Researcher: A phenylalanine on a target helix stands out at this site, between a hydrophobic patch and a strand carrying charged side chains. The target is a GYD domain-containing protein from Alphaproteobacteria, and the binder is a 93-residue helical minibinder.

Target sequence: MITMMIKFKYTPEAMKAIFLSGDDRKEAMKKMIEPLGGKFISSYGMQGQYYHMMMIAEFPSMTEYLAVAAKGIFLGGAIADYKAIQLIPTDTLQAASKLIDNIEYKAPSN

Starting binder: LEEDYRELARLQQELRQIEARFAEKTRGYRERQARAIARLKASGGKDSKALTEIFQQQAKIQARSDPFEPEADRVQAQIYDVEMRIAEKLAAS

Predicted starting complex, target first:
């Protein structure tokens, strides 16, 4: 599983359409992600930011993320700009810490 | 209230100027990406080479966003403050 954060900005046209219809974009995101074995985690509006929306989701691999991004962003036409960041869960950092003592390494200057 | 709308228009123009500089710095990447998106659409989503090109260009665009993002966020925060001031005045009337 990989965890992705996507910060994005809707086009003005898409924002109007969502506002006027009361469209629940959370359900649209779940419908794309869940059939691929992914999990929608959360979404938020970000006040006073250029990217005014943010979403966090889990995917089985980079493959499923790229498929969802292609469909939702590039084929969908509602997203004006975005930035994707892979997140590291703190449990993953704790698991990595437990492995440190199992690693042998000699630095090139030592 | 009228002064607030004038300030909002000025800030929106400033944001457009910041966006135009980012677009100029990423123009080549965005042009290649747009052509690849058109190929992907024409193939019904099946052109894997177009898909690869789209994400390669996106990585280059995203790498250029670091100096743009704080400048855009500063102006966007000012826009938000003005919009809230307008909303408060309208609610008070």
């Amino acid at each position: 599983m990989i965890t992705m954060m996507i910060k994005f900005k809707y086009t003005p046209e898409a924002m109007k359409a969502i506002f006027l219809s009361g469209d629940d974009r959370k359900e649209a995101m779940k419908k794309m992600i869940e059939p691929l074995g992914g999990k929608f985690i959360s979404s938020y509006g970000m006040q006073g930011q250029y990217y005014h929306m943010m979403m966090i989701a889990e995917f089985p691999s980079m493959t499923e993320y790229l498929a969802v991004a292609a469909k939702g962003i590039f084929l969908g036409g509602a997203i004006a700009d975005y930035k994707a960041i892979q997140l590291i869960p703190t449990d993953t950092l704790q698991a990595a810490s437990k492995l440190i003592d199992n690693i042998e390494y000699k630095a090139p200057s030592n | 209230l009228e002064e607030d709308y004038r300030e909002l228009a000025r800030l929106q123009q400033e944001l457009r100027q910041i966006e135009a500089r980012f677009a100029e710095k990423t123009r080549g990447y965005r042009e290649r990406q747009a052509r690849a998106i058109a190929r992907l659409k024409a193939s019904g989503g099946k052109d894997s080479k177009a898909l690869t090109e789209i994400f390669q260009q996106q990585a280059k665009i995203q790498a250029r966003s670091d100096p743009f993002e704080p400048e855009a966020d500063r102006v966007q925060a000012q826009i938000y403050d003005v919009e809230m001031r307008i909303a408060e005045k309208l609610a008070a009337s």

Modeller: That residue is the target's Phe74. The binder also reaches the target's strand around Lys83 and its loop around Tyr50. All structures and binding outcomes here are computed, not measured. Each mutant alters the binder and is compared with the template, the best design so far.

Researcher: Isoleucine 54, in the second helix, touches the target's Phe74. Is isoleucine 54 to alanine expected to keep, gain or lose binding?

Modeller: It is likely to gain binding, and becomes the template. Ala54 still touches Phe74, which trades the binder's Gln58 for its Leu51 as a neighbour. The smaller side chain probably lets the ring settle against the helix.

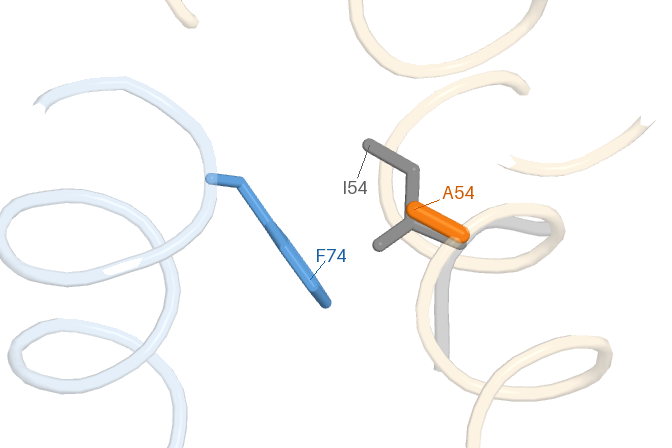
Isoleucine 54 to alanine beside the target's Phe74, with the old side chain gray, the new one orange and target residues blue. Each close-up shows one of several predicted models, with close polar atoms joined by dashes; the text counts only contacts that most of the models share.

Researcher: Take glutamine 33 to leucine, glutamine 62 to glutamate, glutamate 69 to aspartate and alanine 77 to tryptophan. On the target, Gln62 hydrogen-bonds to the Ala84 backbone, Glu69 pairs with Lys7 and Lys83, and Gln33 and Ala77 graze Phe74 and Gly48. Does this improve predicted binding?

Modeller: No, it makes it far worse. Trp77 rests on the target's Gly48, but Glu62 loses the backbone bond and the shorter Asp69 misses Lys7 and Tyr51. Either loss could contribute.

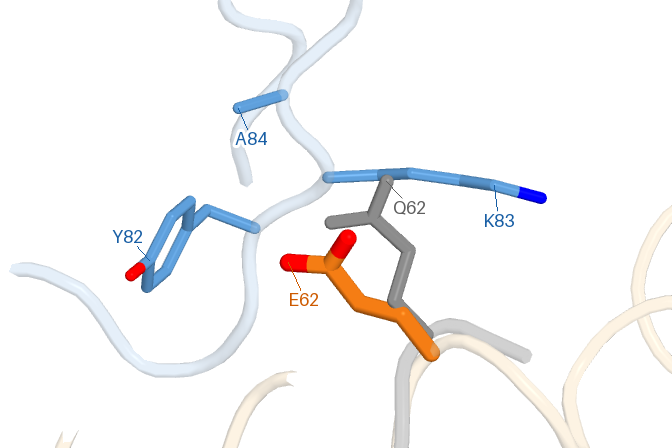
Glutamine 62 to glutamate, with the target's Tyr82, Lys83 and Ala84.

Researcher: Tyr80 lies against the target's Gln47. Would tyrosine 80 to asparagine be preferred over the template?

Modeller: No, neither is predicted to bind better, so the template stays. Asn80 only brushes the target's Gln47 and Gly48, suggesting that the ring adds little.

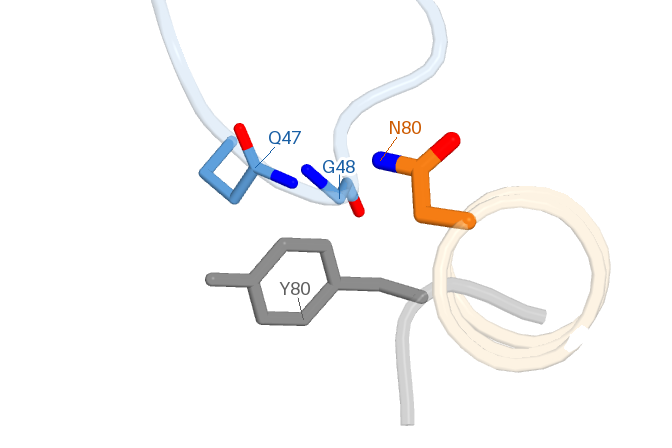
Tyrosine 80 to asparagine, with the target's Gln47 and Gly48.

Researcher: Characterise glutamine 62 to methionine with alanine 72 to threonine. Gln62 bonds to the target's Ala84, and Ala72 skims its Tyr50.

Modeller: Impaired binding is predicted. Met62 touches the target's Lys83 but cannot replace the amide's hydrogen bond, and the binder's Asp73 loses its bond to the Tyr50 backbone. Both replacements at 62 forfeit the Ala84 bond, which hints that it matters, though neither comes alone.

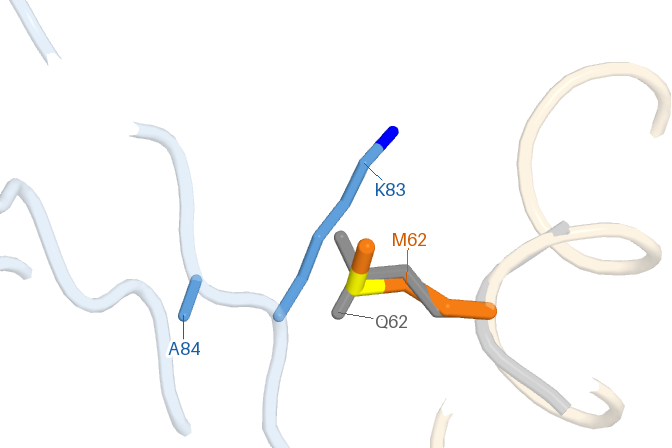
Glutamine 62 to methionine, with the target's Lys83 and Ala84.

Researcher: Leu40, in the first helix, touches the target's Phe74 and Leu75. Is leucine 40 to tryptophan predicted to bind more strongly?

Modeller: No, it appears comparable and is not kept. Trp40 holds on to the target's Leu75 and exchanges Phe74 for Ala70, perhaps an even trade of hydrophobic surface.

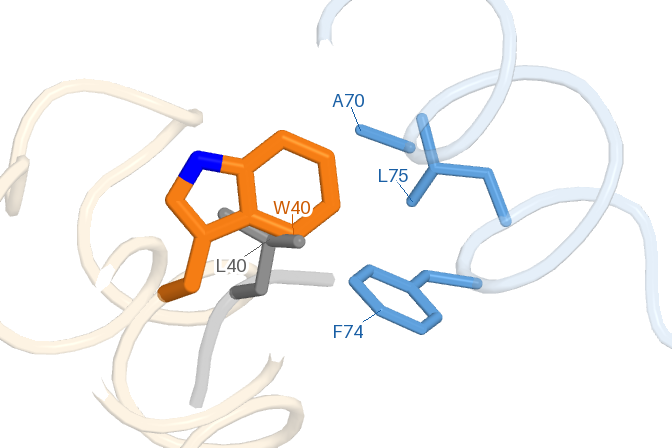
Leucine 40 to tryptophan, with the target's Ala70, Phe74 and Leu75.

Researcher: Phe22 only grazes the target's Asp81. Should phenylalanine 22 to proline keep, gain or lose binding?

Modeller: It is likely to lose binding. Pro22 makes no steady contact, while the binder's Phe68 leaves the target's Tyr50 and its Ser65 leaves Lys83. Proline lacks the backbone hydrogen a helix needs, so it may distort the first helix and shift the second.

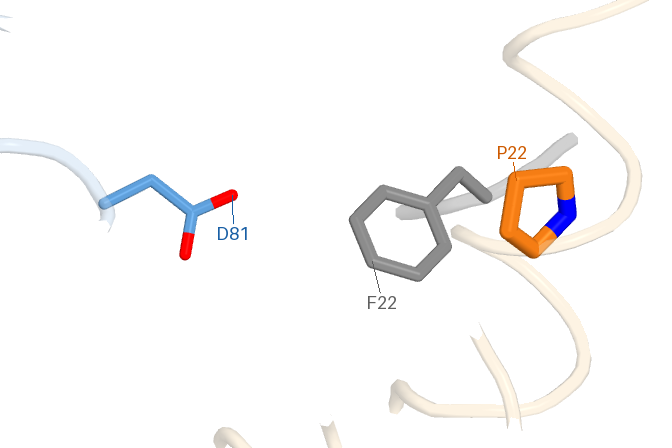
Phenylalanine 22 to proline, with the target's Asp81.

Researcher: Phe55 nestles among the target's Leu66, Ala69, Ala70 and Phe74, and Gln58 bonds to its Tyr82 backbone. Does phenylalanine 55 to methionine with glutamine 58 to phenylalanine improve binding?

Modeller: No, predicted binding is much worse. Met55 reaches only the target's Leu66, and Phe58 lies against Tyr82 and Ala84 without the hydrogen bond. Poorer coverage of the patch and the missing bond may both count.

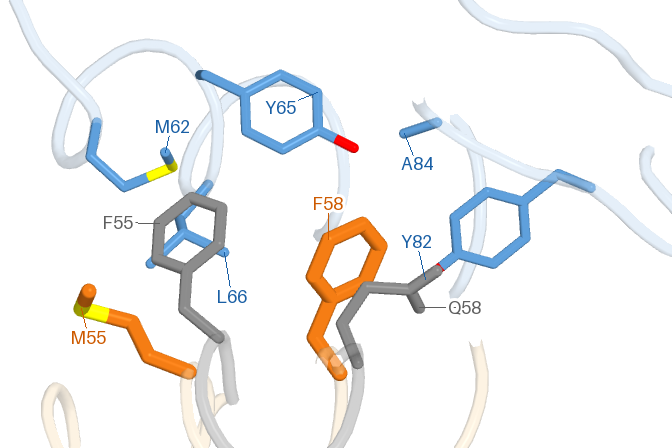
Phenylalanine 55 to methionine and glutamine 58 to phenylalanine, with the old binder laid onto the new pose and the target's Met62, Tyr65, Leu66, Tyr82 and Ala84.

Researcher: Would leucine 40 to isoleucine with phenylalanine 55 to histidine be preferred? Both original residues touch the hydrophobic patch around the target's Phe74.

Modeller: No, the prediction is about level, and the template stands. Ile40 retains only the target's Leu75. His55 touches Leu66 and Phe74 and hydrogen-bonds to the Leu66 backbone, so a flat ring with a polar bond may compensate for reduced packing.

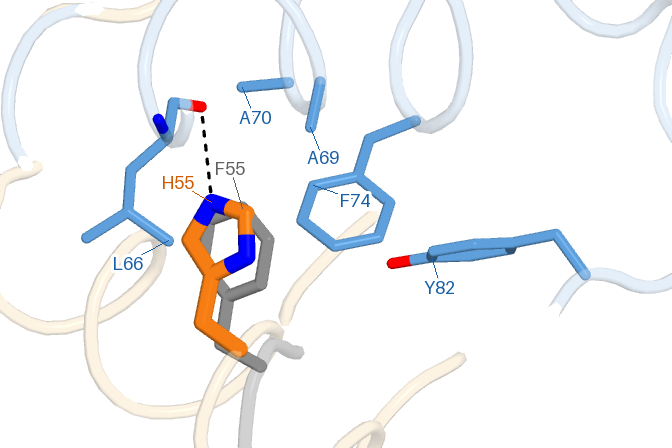
Phenylalanine 55 to histidine, with the target's Leu66, Ala69, Ala70, Phe74 and Tyr82.

Researcher: Consider glutamine 58 to lysine with proline 67 to aspartate. Gln58 bonds to the target's Tyr82 backbone, and Pro67 has no steady contact. Is stronger binding predicted?

Modeller: Yes, and this becomes the template. Lys58 preserves that bond and forms a salt bridge with the target's Asp81, while the binder's Arg30 gives up Asp81 and its Ser65 and Asp66 release Lys83. The binder's Glu19 gains a hydrogen bond to the target's Tyr50. Asp67 makes no steady contact, but removing proline may relax the helix, so either mutation could be responsible.

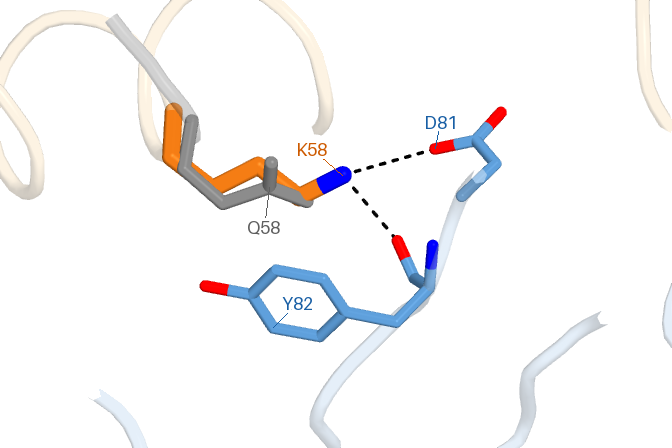
Glutamine 58 to lysine, with the target's Asp81 and Tyr82.

Researcher: Take glutamate 19 to aspartate, lysine 41 to arginine, alanine 54 to leucine and alanine 77 to lysine. The originals meet the target's Tyr50, Leu75, Phe74 and Gly48 backbone, respectively. Is binding expected to hold, rise or fall?

Modeller: It is likely to fall sharply. Arg41 adds a bond to the target's Leu75 backbone, but Asp19 loses its packing against Tyr50, and the backbone bond to Gly48 goes. The binder's Leu40 and Leu51 leave Phe74, and Lys58 leaves Asp81. Renewed bulk at 54 may crowd Phe74, though it is only one suspect.

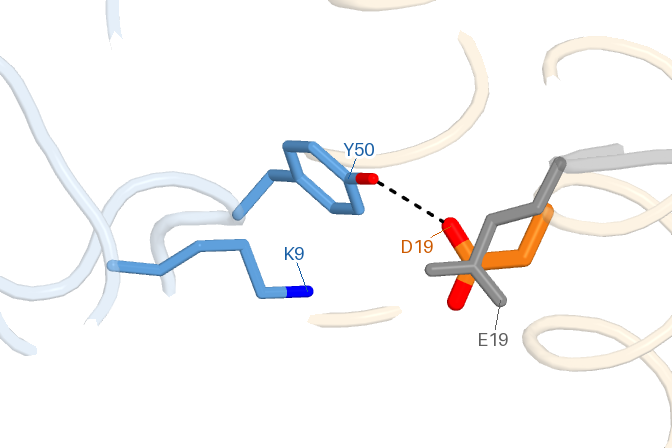
Glutamate 19 to aspartate, with the target's Lys9 and Tyr50.

Researcher: Does combining glutamine 33 to asparagine, phenylalanine 55 to leucine, glutamate 69 to leucine and aspartate 73 to leucine improve binding? On the target, Gln33 grazes Phe74, Phe55 covers the patch, Glu69 pairs with Lys7 and Lys83, and Asp73 bonds to the Tyr50 backbone.

Modeller: No, it is predicted to be far worse, with no reliable placement of the binder. Leucine can form neither salt bridges nor side-chain hydrogen bonds, so several anchors probably go together.

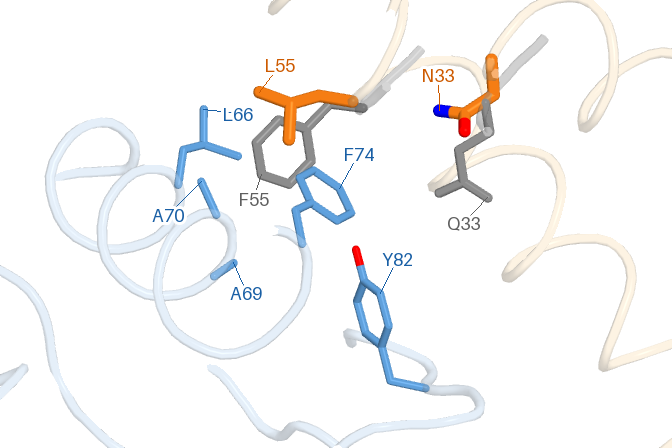
Phenylalanine 55 to leucine and glutamine 33 to asparagine, laid onto the earlier design's pose, with the target's Leu66, Ala69, Ala70, Phe74 and Tyr82.

Researcher: Glu19 bonds to the target's Tyr50, and Leu40 touches its Phe74 and Leu75. Would glutamate 19 to tyrosine with leucine 40 to arginine be preferred?

Modeller: No, the template is predicted to bind far better. The mutant's position is too uncertain to read contacts. Charge beside the hydrophobic patch or crowding at Tyr50 might explain it.

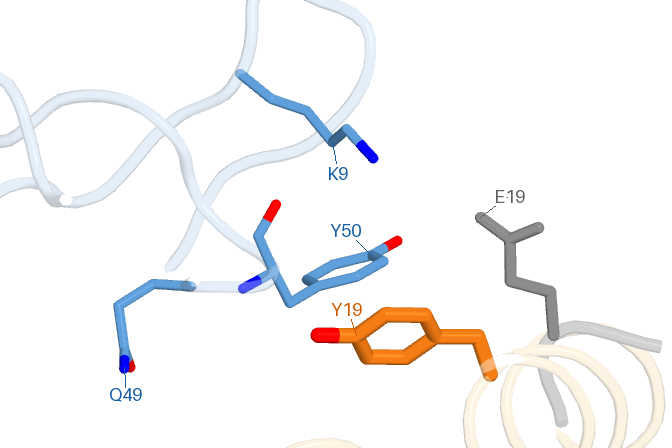
Glutamate 19 to tyrosine, with the target's Lys9, Gln49 and Tyr50.

Researcher: Characterise glutamate 19 to methionine, lysine 41 to phenylalanine, aspartate 73 to glutamate and glutamine 76 to histidine. Lys41 touches the target's Leu75, and the others meet its Tyr50 loop.

Modeller: Severely impaired binding is predicted, again without a trustworthy pose. Reshaping so much of the surface facing the loop may spoil the fit, but no single cause can be assigned.

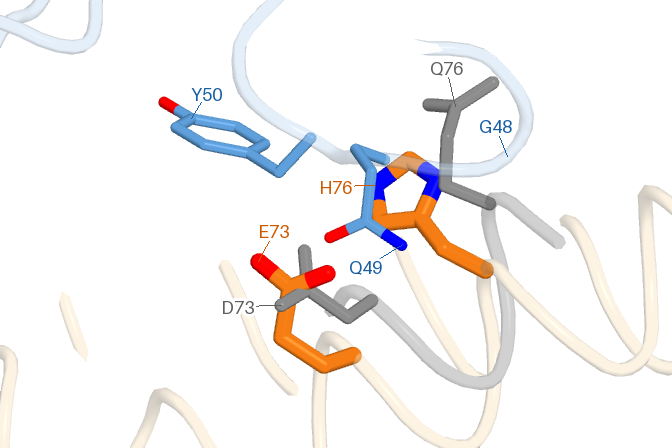
Glutamine 76 to histidine and aspartate 73 to glutamate, with the target's Gly48, Gln49 and Tyr50.

Researcher: Take isoleucine 18 to threonine, arginine 30 to glutamine, proline 70 to glutamate and aspartate 73 to asparagine. Only Asp73 has a steady contact, with the target's Tyr50 backbone. Is this mutant predicted to bind more strongly?

Modeller: Yes, it appears to, and it becomes the template. Asn73 keeps that bond and adds one to the target's Gln49, plausibly because an amide both donates and accepts. The binder's Asp66 regains the target's Lys83. The other new residues make no steady contact, but losing another helical proline could help, so the credit stays with the set.

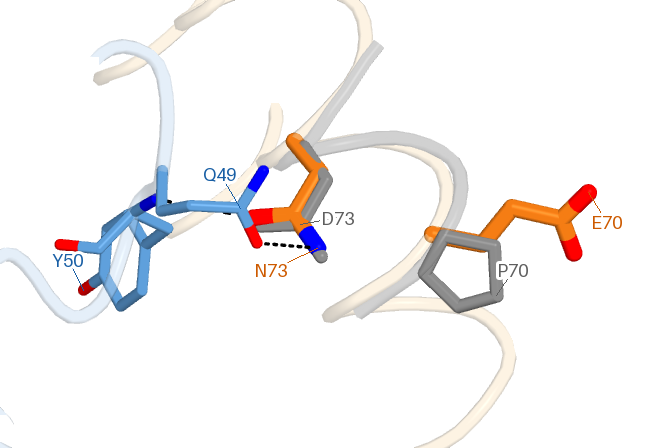
Aspartate 73 to asparagine and proline 70 to glutamate, with the target's Gln49 and Tyr50.

Researcher: Leu15 and Phe68 both rest against the target's Tyr50. Should leucine 15 to isoleucine with phenylalanine 68 to serine keep, gain or lose binding?

Modeller: It is likely to lose binding. Ile15 just brushes Tyr50 and Ser68 has no steady contact. A new salt bridge from the binder's Glu19 to the target's Lys9 apparently cannot repay the lost hydrophobic cover.

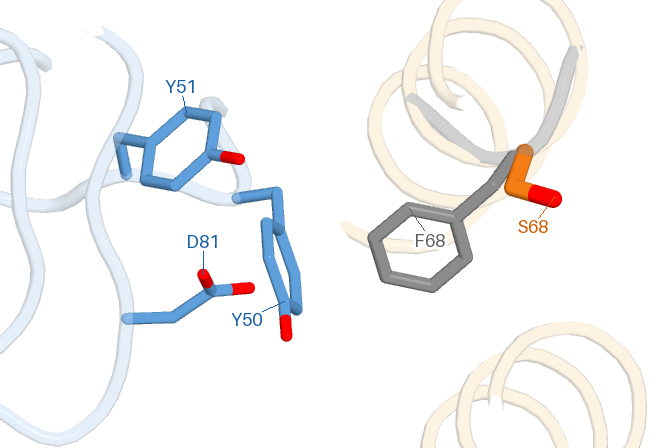
Phenylalanine 68 to serine, with the target's Tyr50, Tyr51 and Asp81.

Researcher: Asn73 bonds to the target's Gln49 and Tyr50 backbone. Does asparagine 73 to lysine improve binding?

Modeller: No, predicted binding is far worse. Lys73 merely leans on Gln49, and the binder's Leu15 contact and Glu19 bond with Tyr50 disappear too. The loop seems to need a short hydrogen-bond acceptor here, which aspartate and asparagine supply and lysine cannot.

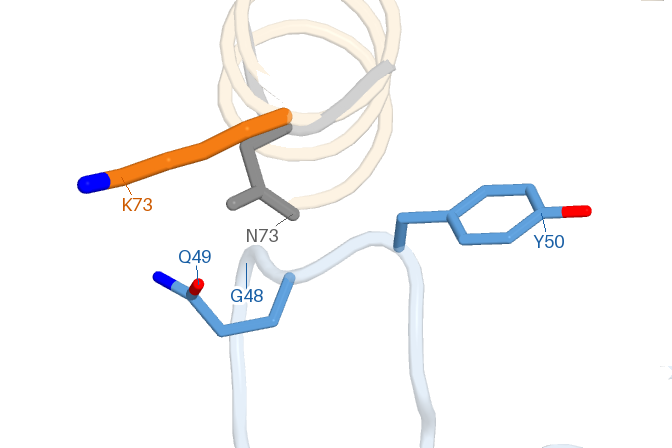
Asparagine 73 to lysine, with the target's Gly48, Gln49 and Tyr50.

Researcher: Which design is best overall?

Modeller: The one carrying Thr18, Gln30, Ala54, Lys58, Asp67, Glu70 and Asn73. It is predicted to bind far better than the start, with a confidently modelled interface.

Final binder: LEEDYRELARLQQELRQTEARFAEKTRGYQERQARAIARLKASGGKDSKALTEAFQQKAKIQARSDDFEEEANRVQAQIYDVEMRIAEKLAAS

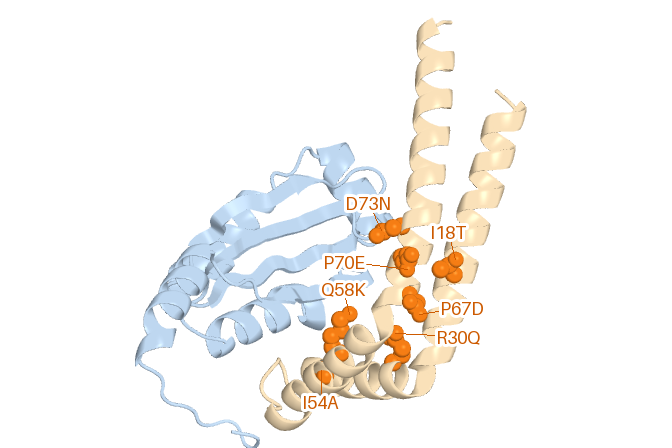
The final complex, with the target pale blue, the binder pale orange and side chains that differ from the start as orange spheres.

Researcher: What does this target want from a binder?

Modeller: Around the target's Phe74, the predictions favor a small residue at binder position 54, a flat ring at 55 and a hydrophobic side chain at 40. Along the target's strand, they favor Lys58 for Asp81 and the Tyr82 backbone, Gln62 for the Ala84 backbone, and Glu69 to reach Lys7 and Lys83. At the target's Tyr50 loop, they favor a short acceptor at 73, asparagine in the best design, with Leu15, Glu19 and Phe68 around the ring. Position 80 seems more forgiving.

They argue against proline at 22, lysine at 73 and trading backbone hydrogen bonds for hydrophobic bulk. The preferences at 54 and 73 have support from single mutations, while most others are inferred from combinations and are less certain.